User: The target is the bacterial Clp protease adapter ClpS: MNEYHNSLKSKESVKDERQQKLQPPSMYQVILNNDDYTPMEFVVDVLRKFFSYDIERATQLMLDVHYQGKAVCGVYTAEVAETKAAQVNMYAKEYGHPLLCTLEKV
The starting antibody Fv is: VH: DVQLKQSGPGLVQPSQSLSITCTVSGFSLTDYIIHWVRQSPGKGLEWLGVISKDGTTRYNAAFISRLTISKDNSKSQVFFKMNSLQANDTGIYYCGRNQRGRIIAYWGQGTSVTVSS VL: DIQMTQTTSSLSASLGDRVTISCRASQDVVGFLNWYQQKPDGTVKLLIYYADDLQSGVPSRFSGSGSGTDYSLTISNLEQEDIATYFCQQDWSETLTFGGGTKLEIK

A model of the two together, with the target as the first chain:
Amino acid sequence: MNEYHNSLKSKESVKDERQQKLQPPSMYQVILNNDDYTPMEFVVDVLRKFFSYDIERATQLMLDVHYQGKAVCGVYTAEVAETKAAQVNMYAKEYGHPLLCTLEKV
Amino acid sequence: DVQLKQSGPGLVQPSQSLSITCTVSGFSLTDYIIHWVRQSPGKGLEWLGVISKDGTTRYNAAFISRLTISKDNSKSQVFFKMNSLQANDTGIYYCGRNQRGRIIAYWGQGTSVTVSS
Amino acid sequence: DIQMTQTTSSLSASLGDRVTISCRASQDVVGFLNWYQQKPDGTVKLLIYYADDLQSGVPSRFSGSGSGTDYSLTISNLEQEDIATYFCQQDWSETLTFGGGTKLEIK
């Protein structure tokens, strides 16, 4: 915490704003879960499309999902993580796959 | 021990339906998925479809109009029904359990099906 | 659909031989290729999964290799029990597809 506040800059709310801004946001892991049903090609497509992985990294992460039962696709703030999971689940549903993307707080 | 036992062979007349029951033991149908594959003289091995742990099905597009796969988890049975059989549907029909992903690790003994003309 | 081609439909070899069976995919299957053995009585058994991983209980004389579109199954030191038809199968795309099979006979 700064020992001195710039009094020209603010009122007491500057410290409160700085406290709120300096508190780390809650972070969430976006997790892809294995189901043994969804085609491997589709999982790789999801990872490239929604998480911006190149083909090599997407394939490795898909193998991690396959062998470990799940894998973390990324870590984001709550709103971003929720959007990512929703996008993946909607996309999977659109193509008739049971692929499930879930969230876990860090 | 993992086992998949299929109902016996069938002689089927053209345009009739084929029904096969795959009875499983050594595992639960809530934990594994079941594939159906056939082998015919003209086309070799063909994947027909799959039923997932929760009962969702997917069919090979070539068969989707006449194929139904269902199951009864409590009886450890998977049911295969294919309608409107023709002579080129003659072959051996297999059920198979996955191991990991869509690796068909354990196969039933096969059901020989002859469609007489 | 991805076409899987086993150009050799029938192969004869002697006991103790090293035999290689080839499989070609119409597109890259990213190493997601499995090998099955079908005995004369119709019994089907998984041998190799994901190109080169040996299934539990399968003798070490079986091995797999390949990448991209080209894959191989190798049987070293051929034994009488290896009389069978061998099929490749891709596990990459939505529709699972199989090669036409290679029937192996002992001279």
Where do they meet?

Model: The site spans the target's Asn34–Pro39 and Gly96–Pro98 loops and helical residues including Met40, Glu41, Met62, Leu63, His66 and Tyr67. Antibody residues carry H: or L: and are numbered sequentially along each chain; unprefixed residues are the target's. All structures and binding effects here are computed, not measured.

User: With the starting design as the reference, what does H:R58Y/H:R102Y do?

Model: H:Arg58 in CDR-H2 hydrogen-bonds to Tyr37, Gly96 and His97, and H:Arg102 in CDR-H3 rests on Pro39. Predicted affinity falls sharply. No reliable pose emerges, and either edit could be responsible.

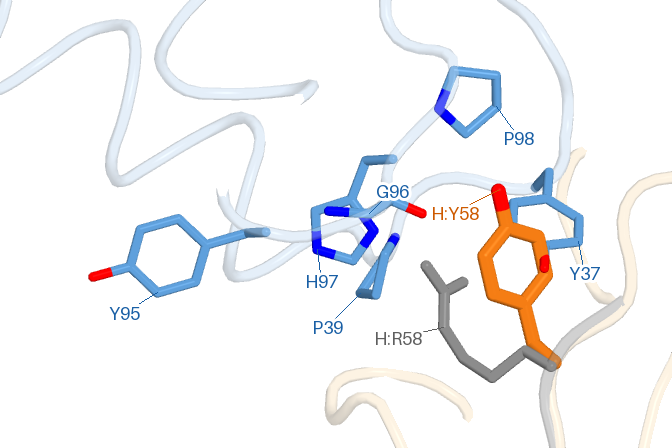
H:R58Y overlaid on the reference pose near Tyr37, Gly96 and His97, with the old side chain gray, the new orange and target residues blue. Here and below, any dashes link polar atoms that lie close in one sampled model; the discussion ignores those that don't recur across predictions.

User: And H:R102W alone?

Model: This changes only the residue on Pro39. The variant ranks far worse, with no dependable pose. A rigid, bulky ring may fit poorly where flexible arginine lay.

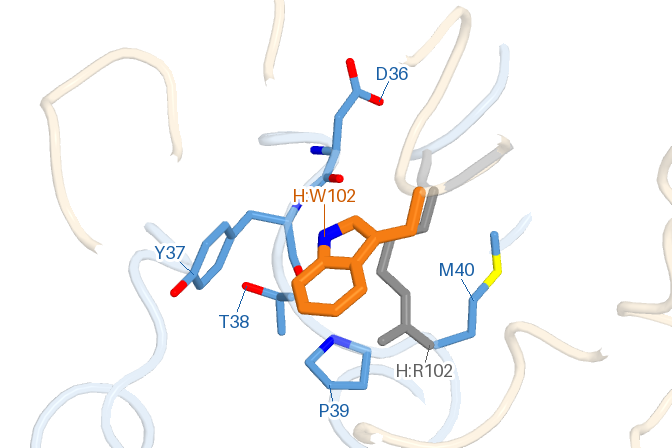
H:R102W overlaid on the reference pose near Tyr37 and Pro39.

User: What about H:I33F/L:V30D/L:Y50L/L:S93Y?

Model: L:Tyr50 in CDR-L2 packs against Met40, His66 and Tyr67 and hydrogen-bonds to His66; the other three only graze the target. Predicted affinity is much lower and the pose uncertain. Leucine cannot make that hydrogen bond, but four edits obscure the cause.

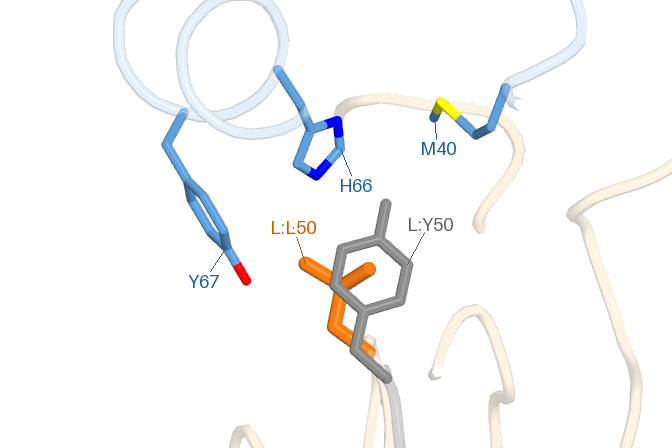
L:Y50L beside Met40, His66 and Tyr67.

User: How does H:R58S fare?

Model: It shortens the arginine reaching from Tyr37 to Gly96 and His97. It is predicted to be harmful. Serine keeps the Tyr37 contacts but loses both other bonds, the likely cost, and L:Tyr50 leaves Tyr67.

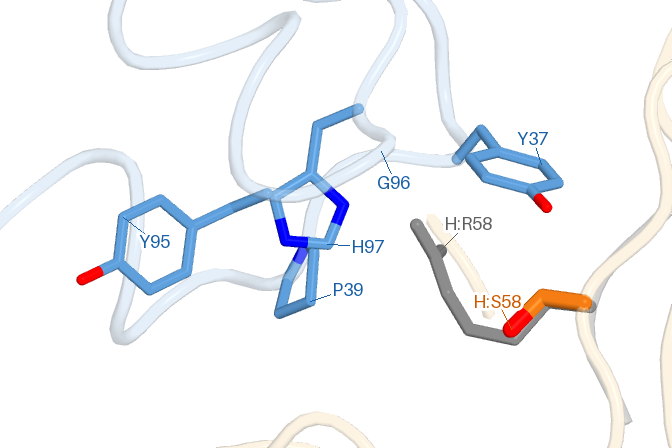
H:R58S near Tyr37, Gly96 and His97.

User: And H:R58Q/L:Y49R?

Model: The same arginine changes, along with framework L:Tyr49, which has no steady target contact. The pair ranks worse. Glutamine retains the Gly96 bond but misses His97, while L:Tyr50 loses Met40 and Tyr67. Those losses may outweigh H:Arg102's new packing on Tyr37.

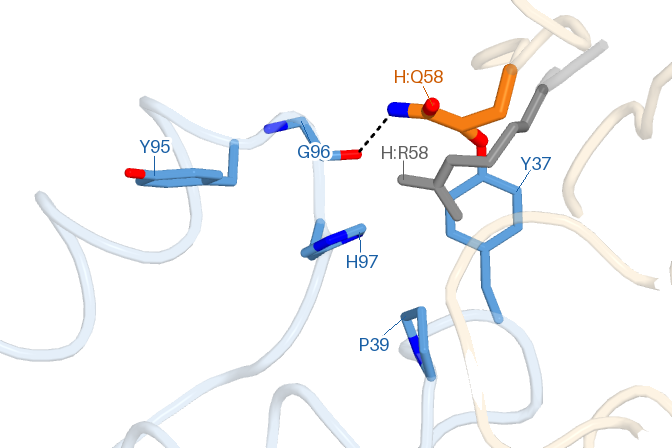
H:R58Q near Tyr37, Gly96 and His97.

User: What happens with H:G101A?

Model: H:Gly101 in CDR-H3 hydrogen-bonds to Asp36 through its backbone. Predicted affinity drops steeply, and no pose is trustworthy. Alanine may disturb the loop while offering no compensating contact.

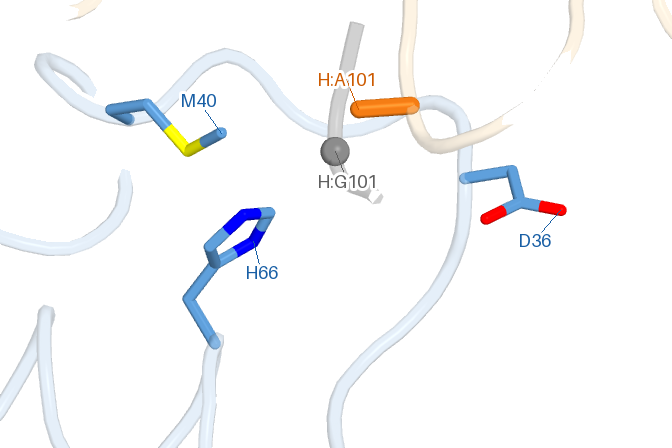
H:G101A near Asp36, Met40 and His66.

User: What about H:I33L/L:D91S?

Model: H:Ile33 in CDR-H1 brushes Asp36 and Tyr37, and L:Asp91 in CDR-L3 brushes Met40. The variant is predicted to bind far worse, without a settled pose. Such light contacts do not explain the loss.

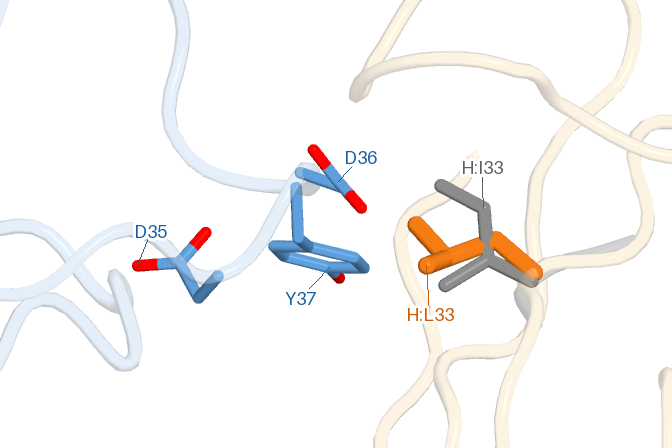
H:I33L overlaid on the reference pose near Asp36 and Tyr37.

User: And H:I33L/H:R58N?

Model: Both original residues touch Tyr37, and the arginine also bonds to Gly96 and His97. This ranks far worse, with no credible pose. Asparagine may be too short for those bonds, though H:I33L, shared with the previous variant, is also suspect.

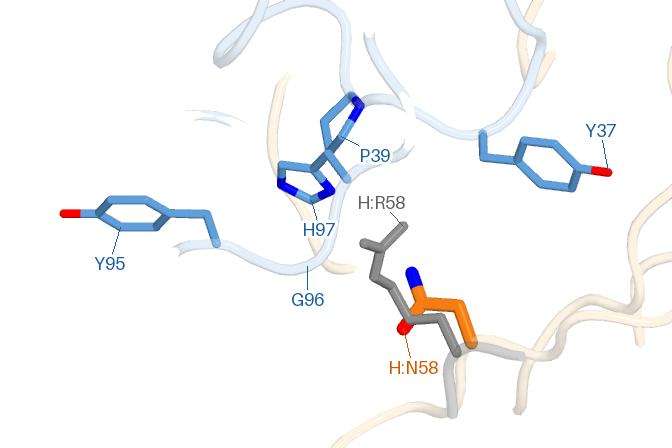
H:R58N near Tyr37, Gly96 and His97.

User: What does L:W92F/L:E94N do?

Model: In CDR-L3, L:Trp92 covers Met40, Glu41 and Val44, with a backbone bond to Glu41, while L:Glu94 lies on Pro39. Predicted affinity rises, making this the reference.

Phenylalanine gives up Val44 but adds a backbone bond to Met40, and asparagine stays on Pro39. L:Val30 gains packing on Thr59 and Leu63, and L:Phe32 on His66. Three contacts go: H:Lys53's salt bridge to Asp36, H:Thr57's bond to Tyr37 and L:Tyr50's packing on Met40. The smaller ring may seat the light chain better, or removing a negative charge near Glu41 may help.

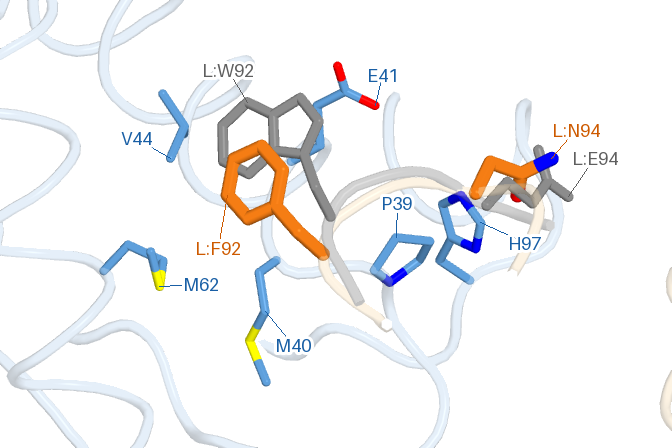
L:W92F/L:E94N beside Pro39, Met40, Glu41 and Val44.

User: How about L:G31I?

Model: L:Gly31 in CDR-L1 makes no lasting target contact. The edit is predicted to be helpful and joins the reference. Isoleucine packs against Leu63, and L:Val30 now reaches Met62, probably burying more of this hydrophobic helix face.

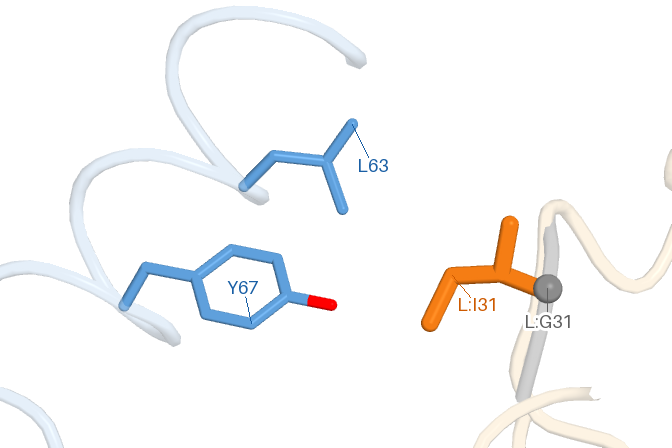
L:G31I beside Leu63 and Tyr67.

User: And H:R58Y/L:N94V?

Model: H:Arg58 still bonds to Tyr37, Gly96 and His97, and L:Asn94 sits on Pro39. Predicted affinity is far lower. Valine keeps Pro39, and tyrosine packs on Tyr37 and Gly96 and bonds to the latter. The Tyr37 and His97 bonds vanish, as does H:Ser52's packing on Tyr37, suggesting a poorer fit against these loops.

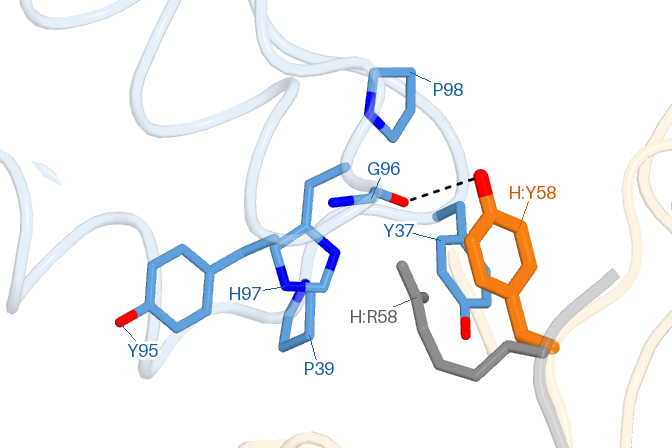
H:R58Y near Tyr37, Gly96 and His97.

User: What about H:S52M/L:V30S?

Model: H:Ser52 in CDR-H2 touches Tyr37, while L:Val30 packs against Thr59, Met62 and Leu63. The variant ranks much worse. Methionine keeps Tyr37, but the new serine only skims Thr59 and Met62, and H:Arg58 loses His97. Reduced hydrophobic cover is a plausible contributor.

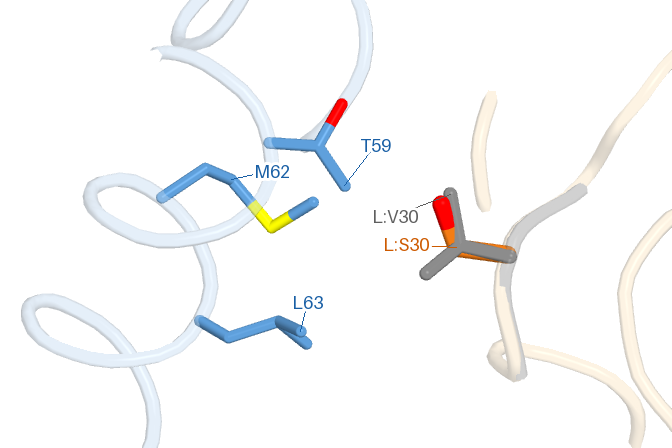
L:V30S beside Thr59, Met62 and Leu63.

User: How does H:S52Q/H:R58A/H:G101R/L:S93A fare?

Model: H:Ser52 touches Tyr37, H:Arg58 bonds to Tyr37, Gly96 and His97, H:Gly101 bonds to Asp36, and L:Ser93 grazes Pro39 and Glu41. The variant is predicted to bind better, and all four edits enter the reference.

H:Arg101 hydrogen-bonds to Asn34 and His66 and packs against Asp36 and Met40. H:Gln52 keeps Tyr37, H:Ala58 merely brushes it, and L:Ala93 stays peripheral. Unlike alanine at 101, a long cationic side chain can reach polar partners beside this acidic loop. That may offset losing H:Arg58's bonds, though no edit is isolated.

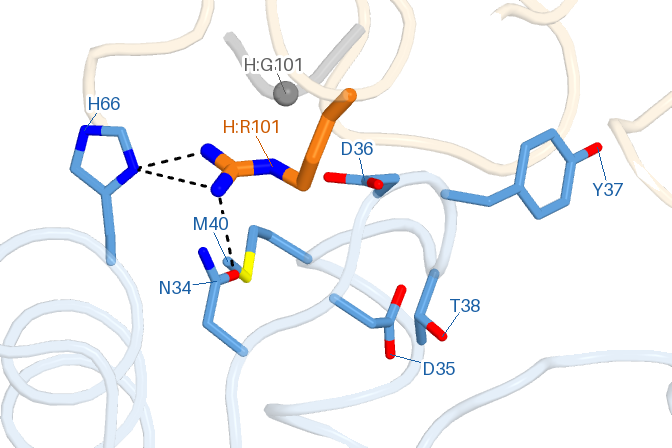
H:G101R among Asn34, Asp36, Met40 and His66.

User: And H:V50I/H:R102I/L:F32L/L:A93I?

Model: H:Val50 meets Tyr37, H:Arg102 meets Tyr37 and Pro39, and L:Phe32 spans Met40, Met62, Leu63 and His66; L:Ala93 hardly touches. Predicted affinity falls a long way, with no convincing pose. Losing the broad aromatic contact could matter, as could replacing H:Arg102.

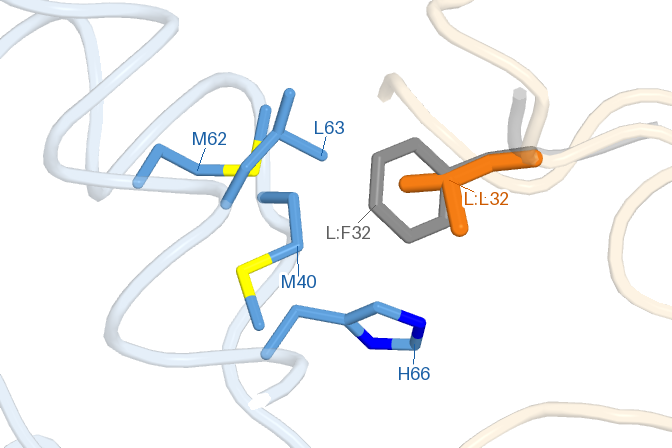
L:F32L overlaid on the reference pose near Met40, Met62, Leu63 and His66.

User: What does H:R100T/L:V30Y do?

Model: H:Arg100 now hydrogen-bonds to the His66 backbone, and L:Val30 covers Thr59, Met62 and Leu63. The pair is predicted to be harmful. Threonine only grazes Asp36, and tyrosine misses Leu63. H:Arg101 trades its His66 bond and Asp36 packing for bonds to the Asp35 and Thr38 backbones. Losing both His66 bonds may be the cost, although L:Ile31 gains packing there.

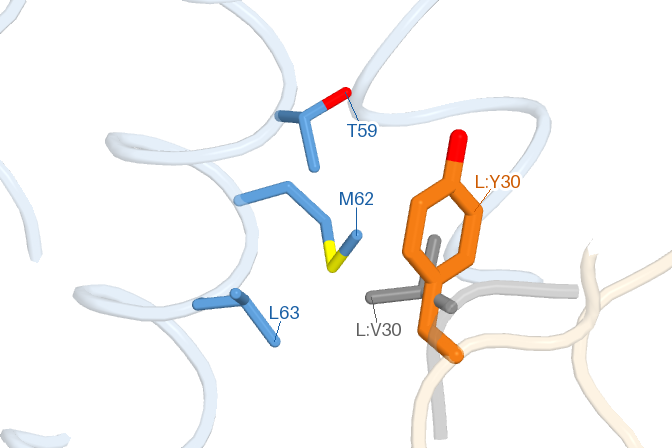
L:V30Y beside Thr59, Met62 and Leu63.

User: What about H:R100K/L:V30I/L:F92R/L:N94M?

Model: H:Arg100 bonds to His66, L:Val30 lies on the Thr59–Leu63 stretch, L:Phe92 packs against Met40 and Glu41, and L:Asn94 makes only glancing contacts. The variant ranks far worse and lacks a reliable pose. Arginine may suit Met40 less than phenylalanine does, but the cause is unresolved.

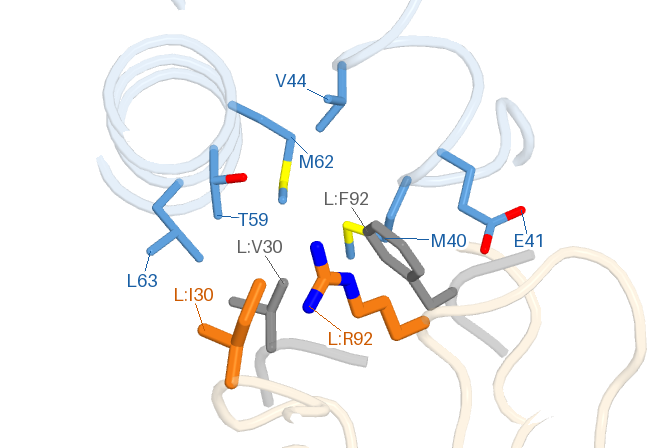
L:F92R and L:V30I near Met40, Glu41, Thr59, Met62 and Leu63.

User: Which design is best overall?

Model: The one carrying H:S52Q/H:R58A/H:G101R/L:G31I/L:W92F/L:S93A/L:E94N. It ranks far better than the start, with a confidently modelled interface.

Its sequence is: VH: DVQLKQSGPGLVQPSQSLSITCTVSGFSLTDYIIHWVRQSPGKGLEWLGVIQKDGTTAYNAAFISRLTISKDNSKSQVFFKMNSLQANDTGIYYCGRNQRRRIIAYWGQGTSVTVSS VL: DIQMTQTTSSLSASLGDRVTISCRASQDVVIFLNWYQQKPDGTVKLLIYYADDLQSGVPSRFSGSGSGTDYSLTISNLEQEDIATYFCQQDFANTLTFGGGTKLEIK

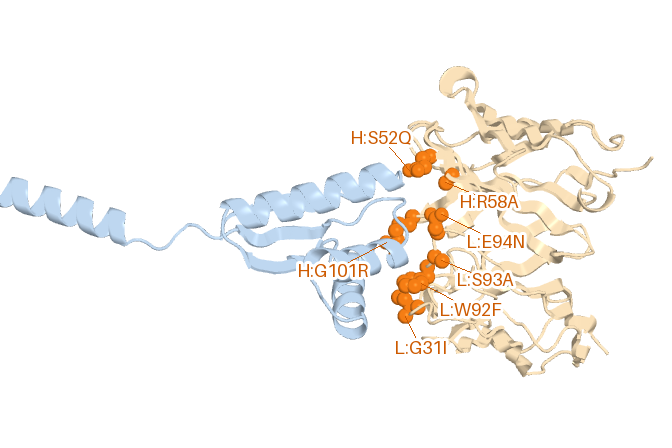
The final complex, with the target pale blue, the binder pale orange and changed side chains as orange spheres.

User: What does this target want from a binder?

Model: The predictions favor hydrophobic cover on the helices: compact L:Val30 and L:Ile31 around Leu63, aromatic L:Phe32 and L:Phe92 around Met40, and L:Tyr50 on His66. Of the gains, only L:G31I is shown on its own.

On the loop side, they favor long, positive side chains: H:Lys53 pairing with Asp36, H:Arg100 and H:Arg101 bonding to His66, the latter also to Asn34, and H:Arg102 lying on Tyr37 and Pro39. H:Ile33, H:Val50 and H:Gln52 enclose Tyr37.

They disfavor tryptophan at H:102, alanine at H:101 and, in the starting context, serine at H:58; H:Arg58 proves dispensable only in the combination that brings H:Arg101. Replacing H:Ile33, L:Val30 or H:Arg100 also looks risky, though that evidence comes entirely from combined edits.